The target is 50S ribosomal protein L13 from the Parcubacteria group.

Target sequence: MIKHEINAENMSMGRVASQATHYLRGKHLPSFNPRILPQVEVTISNIDKIKFTGQKYAKKVFYHYSGYHGGLKTRKLSELWEKEPKEVVRYCVYRMLPKNKSRDKIIRHLKIN

Starting nanobody, numbered sequentially along the chain: QVQLVETGGGLVQPGGSLKLSCAASGSIGFIFSMGWYRQAPGKQRELVATMFFSGRIKSEDSVKGRFTISRDNAKNTVYLQMNSLKPEDTAVYYCNARIIRRDLYEYWGQGTQVTVSS

Folding the sequences together gives this model.
């Protein structure tokens, strides 16, 4: 199992999820084969230090669900981040993985400290 | 729009076993987590065990080793196998689901009584 580490400090949620997805898929490897389950484990550290940049990222993570219901929807997403930050990061990565049979297996190679 | 139906509660003797079931129906979006909370008379509702979409499980220390949470994704159903039951486990057990569509929504079942008594 090839291991890769991502330090999330000062990175946006989207950048963290994008990098994690890239490595989890094995696309960084010269031996990459899309027909084989990637044998890459990714560990993300310092998720408490993820930077939410300006209005743009806040709108992307929290506003997409708040058009007609405003702050209540945004507030609920913030509460989930506050209570289950690791699973929120995992969800963001999961959404970026190809929607195929291996997605559930690939996400299990994601560790969050 | 989402309905949670619990089954499997009842009266058992100390040391006995029960298996709770909770099925979600309706306009189900993405299930972020499903699990179980319990509330004894005069106490606050507390987490028993929950399973996230990822398969990760979070459970109360007092039930670890005795209670096992599992799921059937095809049926949108979560199970709680309760072994080595104690009188302290007596409570109403509630199913909980956190579901994402456009927003995060939280749903609760009506509850099922579990009584552990001689």
């Amino acid at each position: 199992m090839i291991k890769h580490e991502i330090n999330a400090e000062n990175m946006s949620m989207g950048r963290v999820a994008s990098q994690a997805t890239h490595y989890l898929r094995g696309k960084h490897l010269p031996s990459f084969n899309p027909r084989i389950l990637p044998q890459v484990e990714v560990t993300i550290s310092n998720i408490d230090k993820i930077k939410f940049t300006g209005q743009k990222y806040a709108k992307k993570v929290f506003y997409h669900y708040s058009g007609y219901h405003g702050g209540l929807k945004t507030r609920k997403l913030s509460e989930l981040w506050e209570k289950e930050p690791k699973e929120v990061v995992r969800y963001c990565v999961y959404r970026m993985l190809p929607k195929n049979k291996s997605r559930d297996k690939i996400i299990r190679h994601l560790k969050i400290n | 729009q989402v309905q949670l139906v619990e089954t499997g509660g009842g009266l058992v003797q100390p040391g006995g076993s029960l298996k709770l079931s909770c099925a979600a129906s309706g306009s189900i979006g993405f299930i972020f987590s499903m699990g179980w909370y319990r509330q004894a008379p005069g106490k606050q509702r507390e987490l028993v065990a929950t399973m996230f979409f990822s398969g990760r499980i979070k459970s109360e220390d007092s039930v670890k080793g005795r209670f096992t949470i599992s799921r059937d994704n095809a049926k949108n159903t979560v199970y709680l196998q309760m072994n080595s039951l104690k009188p302290e486990d007596t409570a109403v057990y509630y199913c909980n689901a956190r579901i994402i569509r456009r927003d995060l929504y939280e749903y609760w079942g009506q509850g099922t009584q579990v009584t552990v008594s001689s």

All structures here are models, and every effect on binding is a prediction drawn from them, not a measurement.

The binder's F53, in CDR2, rests against the target's R90, Y91 and Y94. What does F53K do to the predicted strength of the complex? Nothing notable, so the parent, meaning the best design so far, remains the starting nanobody. K53 keeps the contact with R90, gives up both tyrosines and forms a salt bridge with the target's D104. The new charge pair may roughly repay the lost aromatic packing.

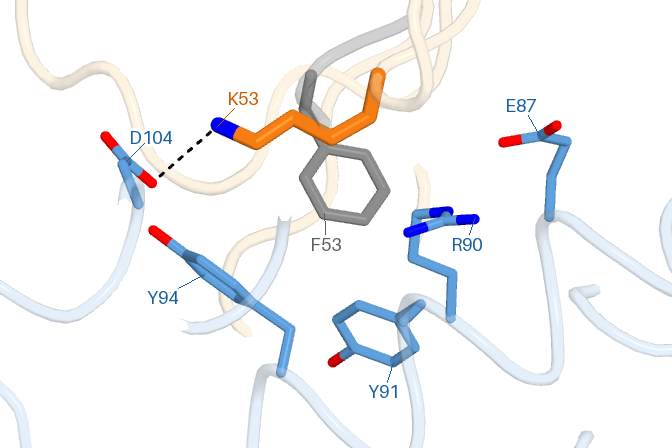
F53K near the target's R90, Y91, Y94 and D104, with the old side chain gray, the new one orange and target residues blue. Here and below, any dashes link polar atoms that lie close in one sampled model; the text follows the consensus of the predictions, so the two can differ.

Does F53Y/R98Y, which alters that same phenylalanine and a CDR3 arginine that only grazes the target's L80, favour binding or disfavour it? The models disfavour it. The mutant has no reliable pose, so there are no new contacts to read, and either mutation could be responsible.

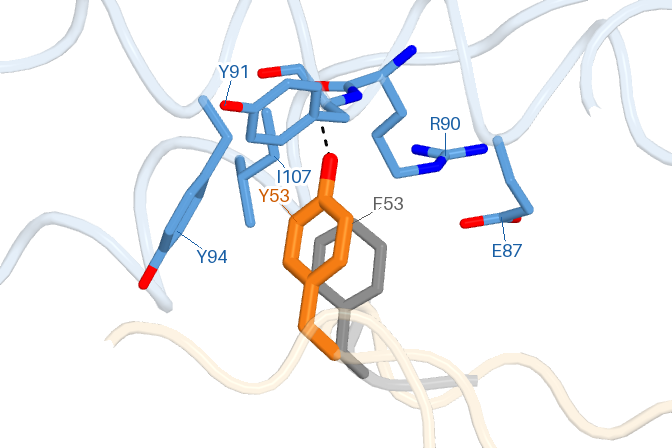
F53Y beside the target's R90, Y91 and Y94.

The binder's F52 lies against the target's E84 and E87, next to F53 on its patch of arginine and tyrosines. Is the F52L/F53Y mutant predicted to bind more tightly than the parent? No, less tightly, and again its placement is uncertain. F53Y is common to both weakened mutants, which suggests that a hydroxyl is awkward here, although neither tests it alone.

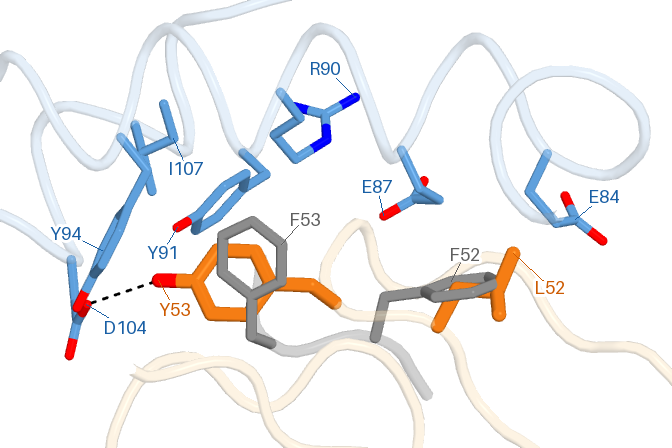
F52L/F53Y with the target's E84, E87, R90, Y91 and Y94.

In CDR3, D103 touches the target's Y65, while L104 sits on its K76, L77 and L80. What does D103R/L104P do to the modelled strength of the complex? It strengthens it, and this mutant becomes the parent. The binder shifts its pose, with P104 covering the same three residues and R103 finding no lasting partner. Proline may stiffen the loop while preserving its nonpolar contact, but the two mutations cannot be credited separately.

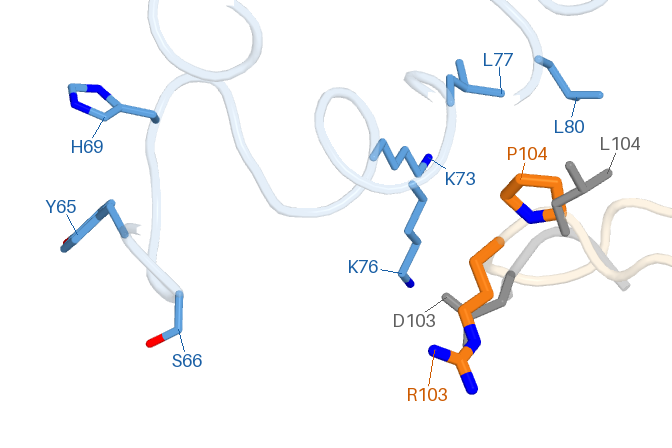
D103R/L104P near the target's Y65, K76, L77 and L80.

In CDR1, F30 leans on the target's Y91 and Y94, and F32 on its L80, E87, V88 and Y91. Does F30I/F32M favour binding or disfavour it? It is strongly disfavoured in the prediction, and no dependable pose emerges. Both replacements are still hydrophobic, so this helical surface may need the broad, flat face of a ring at one or both positions.

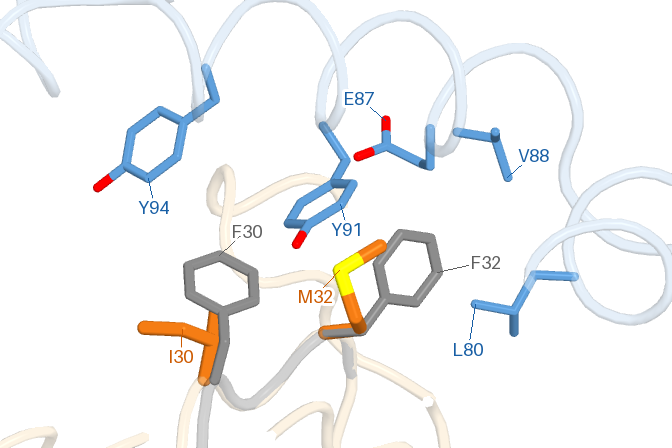
F30I/F32M laid onto the parent's pose, with the target's L80, V88, Y91 and Y94.

The parent's R103 has no stable contact with the target. Is the R103S mutant expected to bind more tightly than the parent? No, about as tightly, and R103 stays. The pose moves, but serine finds no regular partner either. In this parent, the long, charged side chain seems to contribute little.

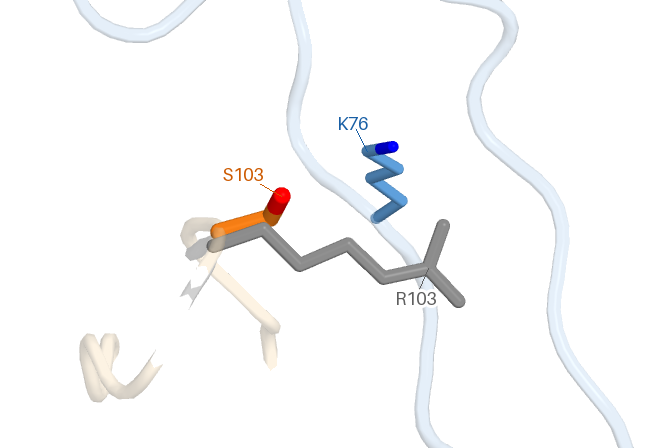
R103S near the target's K76, with the parent laid onto the mutant's pose.

The binder's K58 forms a salt bridge with the target's E84, and its R98 now lies close to the target's similarly charged K83. What does K58R/R98T do to the predicted strength of the complex? It strengthens it, and both mutations are carried forward. R58 keeps the salt bridge, while T98 packs against the target's R75 and hydrogen-bonds to it.

As the pose adjusts, the binder's F32 and F53 leave the target's Y91 and reach its E84 and I107, respectively, and the binder's S54 adds a backbone hydrogen bond to the target's E87. Removing a positive charge from a basic neighbourhood is a plausible reason for the gain, though R58 may share in it.

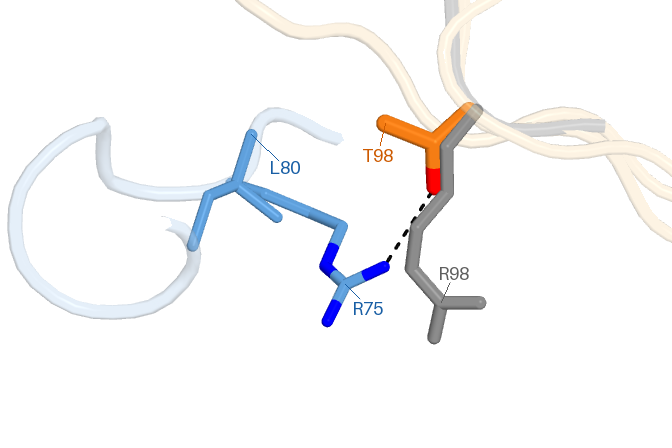
R98T near the target's R75 and L80, with the parent laid onto the mutant's pose.

Besides T98's hold on the target's R75, the binder's P104 now makes a backbone-to-backbone hydrogen bond with that residue and packs against R75, L77 and L80. Does T98R/P104L, which restores both starting residues, favour binding or disfavour it? The prediction disfavours it. In a shifted pose, R98 only brushes L80, L104 keeps just L77, and both hydrogen bonds to R75 disappear. Since R58 and R103 are still present, at least one of T98 and P104 appears to matter, probably by seating CDR3 against R75.

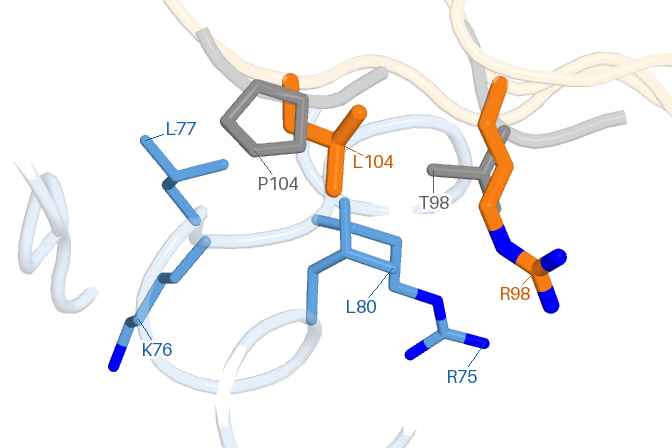
T98R/P104L with the target's R75, K76, L77 and L80.

Y107, at the end of CDR3, makes only slight contact with the target's L72. Is the Y107R mutant predicted to bind more tightly than the parent? No, less tightly. R107 does pack on L72, but elsewhere the binder's F32 and F53 trade the target's E84 and I107 for Y91, and S54 loses its backbone hydrogen bond. An extra positive charge may be unwelcome near a target loop carrying K73 and R75, or the ring may help support CDR3.

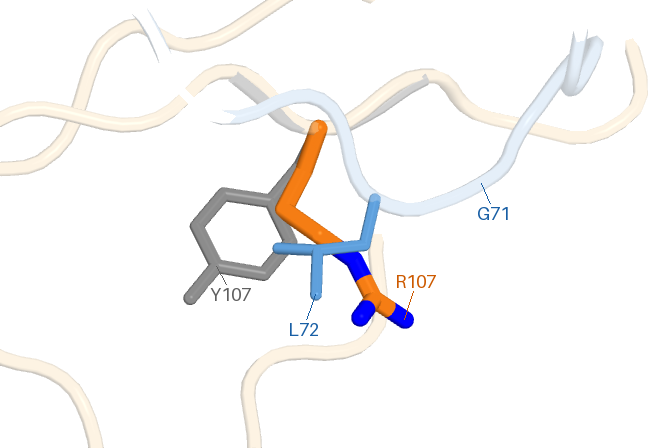
Y107R by the target's G71 and L72, with the parent laid onto the mutant's pose.

In CDR2, F52 covers the target's E84 and E87, while S54 hydrogen-bonds to E87 through both side chain and backbone and touches the target's R90. What does F52Y/S54R do to the computed strength of the complex? It weakens it greatly, leaving no trustworthy pose. Arginine at 54 would replace a compact hydrogen-bonding group with a long positive one beside R90, a likely liability, but the tyrosine could also contribute.

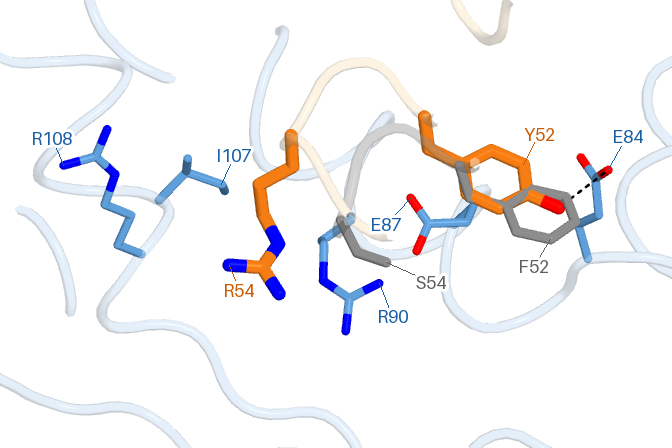
F52Y/S54R near the target's E84, E87, R90 and R108.

The binder's F30 still rests on the target's Y91 and Y94. Does F30Y favour binding or disfavour it? The models favour it, and this mutant becomes the parent. Y30 packs on the same two tyrosines, and the binder's T98 picks up a contact with the target's L80. Tyrosine preserves the ring while offering a polar tip that may suit the surroundings. It makes no new hydrogen bond to the target, however, so the contacts do not fully explain the gain.

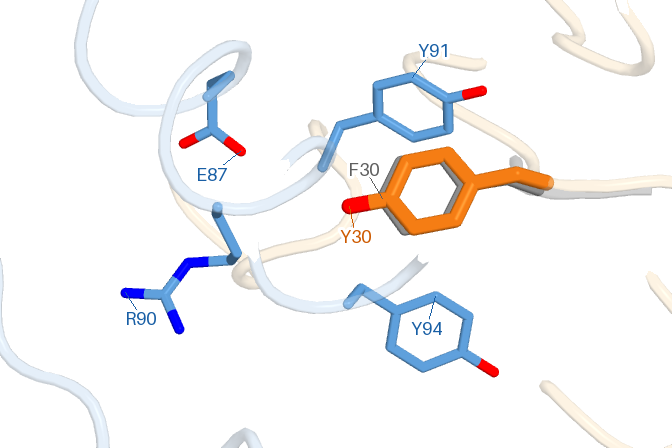
F30Y against the target's Y91 and Y94.

In this parent, R103 packs against the target's H64 and H69 and hydrogen-bonds to both, while F52 remains over its E84 and E87. Is the F52R/R103D mutant expected to bind more tightly than the parent? No, far less tightly. The pose shifts and D103 holds on to nothing consistently. R52 gains a salt bridge with E84 but comes close to the target's positive R75, and the binder's R56 and R58 lose their bridges to E87 and E84, respectively. A third arginine may simply compete for the same glutamates, though losing the histidine contacts could matter as much.

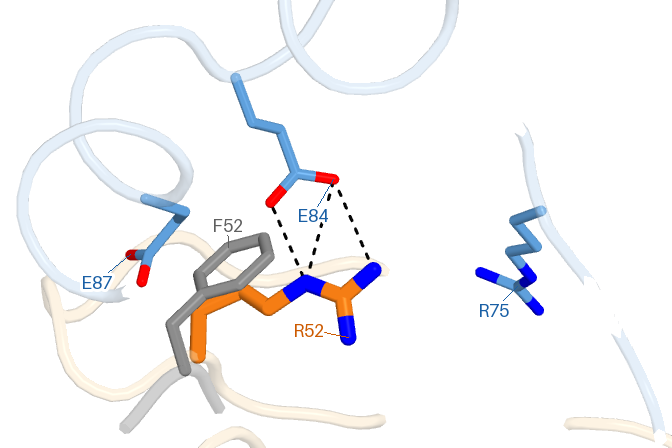
F52R with the target's R75, E84 and E87.

Y30 lies on the target's Y91 and Y94, and F52 on its two glutamates. What does Y30V/F52Y do to the predicted strength of the complex? It weakens it sharply. V30 reaches only Y91, and although Y52 adds a hydrogen bond to E84, the binder's Y105 and E106 lose their contacts with the target's L72 and K73. Valine is probably too short to span both tyrosines. Yet F52Y has now appeared in two much weaker mutants, so blame cannot fall on position 30 alone.

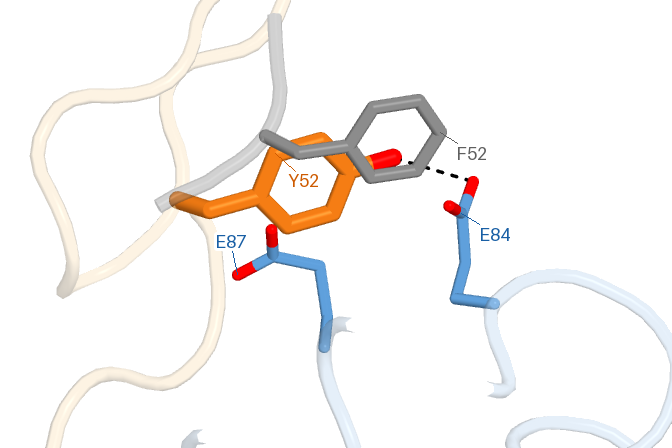
F52Y beside the target's E84 and E87.

Does F52L on its own, replacing the ring over the target's E84 and E87, favour binding or disfavour it? Neither, the models suggest, and the parent is unchanged. L52 packs on both glutamates, and the binder's F53 gains a backbone hydrogen bond to E87. Nonpolar bulk seems to be enough here, which adds to the suspicion that F53Y caused the earlier loss with F52L/F53Y.

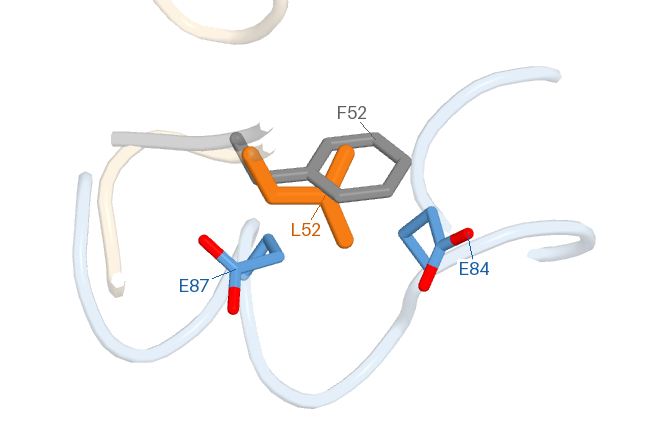
F52L against the target's E84 and E87.

The binder's R56 forms salt bridges with the target's E84 and E87, and T98 hydrogen-bonds to its R75 while touching R75 and L80. Is the R56N/T98I mutant predicted to bind more tightly than the parent? No, about as tightly, so neither mutation is kept. N56 hydrogen-bonds to E87, I98 touches only L80, and the binder's S54 loses its backbone hydrogen bond. Meanwhile the binder's E106 gains a salt bridge with R75, which may offset these losses. Position 98 may depend more on being compact and uncharged than on having a hydroxyl.

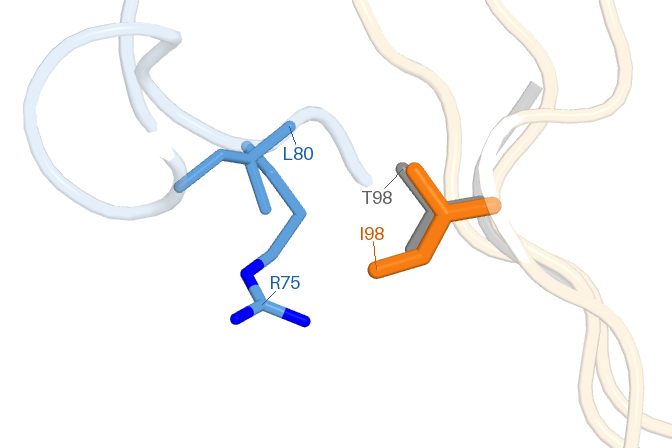
T98I near the target's R75 and L80.

F52 and R58 both meet the target's E84, the first by packing and the second through a salt bridge. What does F52W/R58H do to the modelled strength of the complex? Nothing notable, and the parent stands. W52 covers E84 and E87 as phenylalanine did, while H58 has no persistent contact. Either the salt bridge is dispensable, with the binder's R56 still pairing with E84, or the larger ring compensates for it.

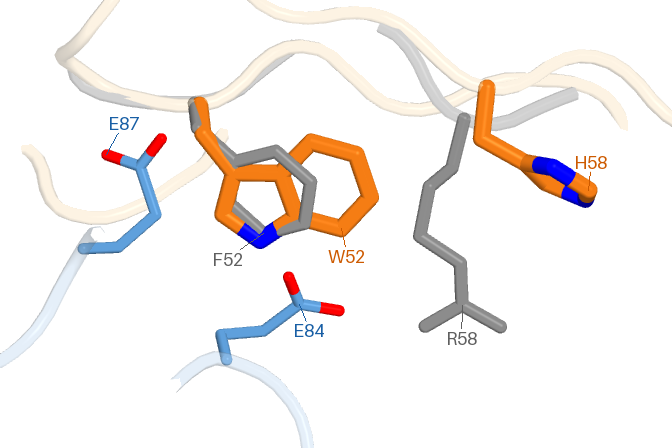
F52W/R58H with the target's E84 and E87.

The binder's S54 makes two hydrogen bonds to the target's E87 and touches its R90. Does S54K favour binding or disfavour it? It is predicted to disfavour it. K54 packs against the target's R90 and R108 and hydrogen-bonds to the backbone of its L110, but both bonds to E87 are gone. Their loss, together with a positive charge beside R90, probably outweighs the new contacts. The same reasoning fits the earlier mutant containing S54R.

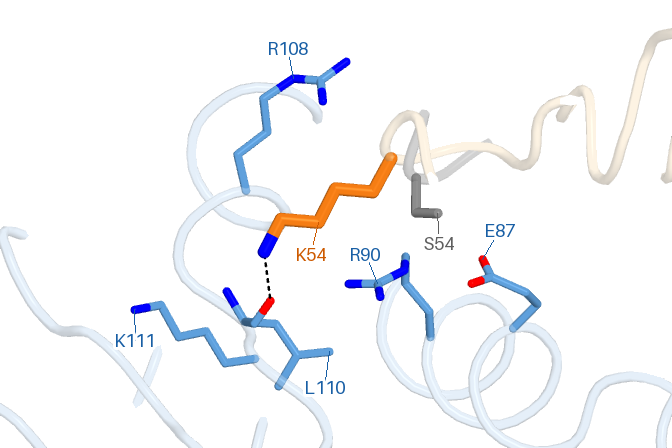
S54K among the target's E87, R90, R108 and L110.

The binder's Y107 now packs on the target's L72, and F52 on its E84 and E87. Is the F52L/Y107F mutant expected to bind more tightly than the parent? No, about as tightly, and neither mutation is adopted. L52 behaves as it did alone, and F107 only skims L72. Since F52L by itself made little difference, the hydroxyl at 107 appears to be unnecessary.

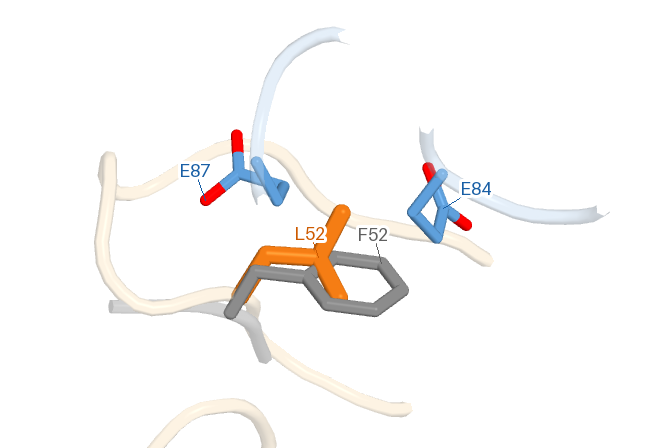
F52L next to the target's E84 and E87.

The best design overall carries F30Y/K58R/R98T/D103R/L104P. It is predicted to bind far better than the starting nanobody, with a confidently modelled interface.

Final sequence: QVQLVETGGGLVQPGGSLKLSCAASGSIGYIFSMGWYRQAPGKQRELVATMFFSGRIRSEDSVKGRFTISRDNAKNTVYLQMNSLKPEDTAVYYCNATIIRRRPYEYWGQGTQVTVSS

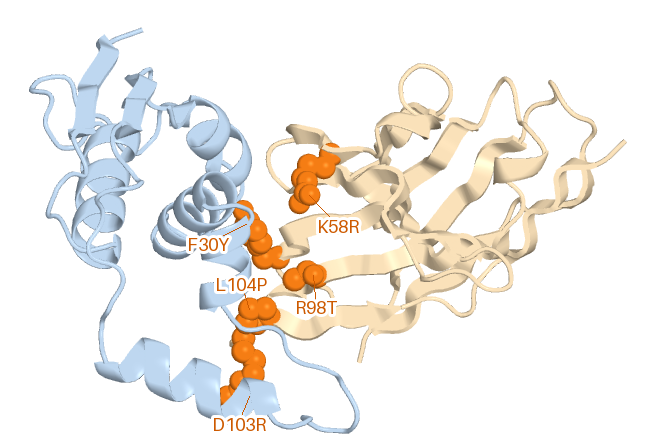
The final complex, with the target pale blue, the binder pale orange and the side chains that differ from the start shown as orange spheres.

On the target's helices, the predictions favour aromatic rings from CDR1: tyrosine at binder position 30 across Y91 and Y94, and phenylalanine at 32 over L80, E84, E87 and V88. Mutants with an aliphatic residue at 30 fared much worse, though each carried a second mutation. In CDR2, position 52 suits a nonpolar side chain, whether phenylalanine, leucine or tryptophan, and 53 accepts phenylalanine or, in the starting design, lysine. Serine at 54 hydrogen-bonds to the target's E87, while arginines at 56 and 58 pair with the glutamates but each seems replaceable.

In CDR3, the predictions favour a compact, uncharged residue at 98 and proline at 104 against the target's R75 and L80, with an aromatic ring at 107 near its L72. The binder's R103 reaches the target's H64 and H69, and its Y105 and E106 lie along the target loop from L72 to R75. The models argue against positive charge at binder positions 54 and 107 and, less certainly because these came in paired mutations, against arginine at 52 or 98 and tyrosine at 52 or 53.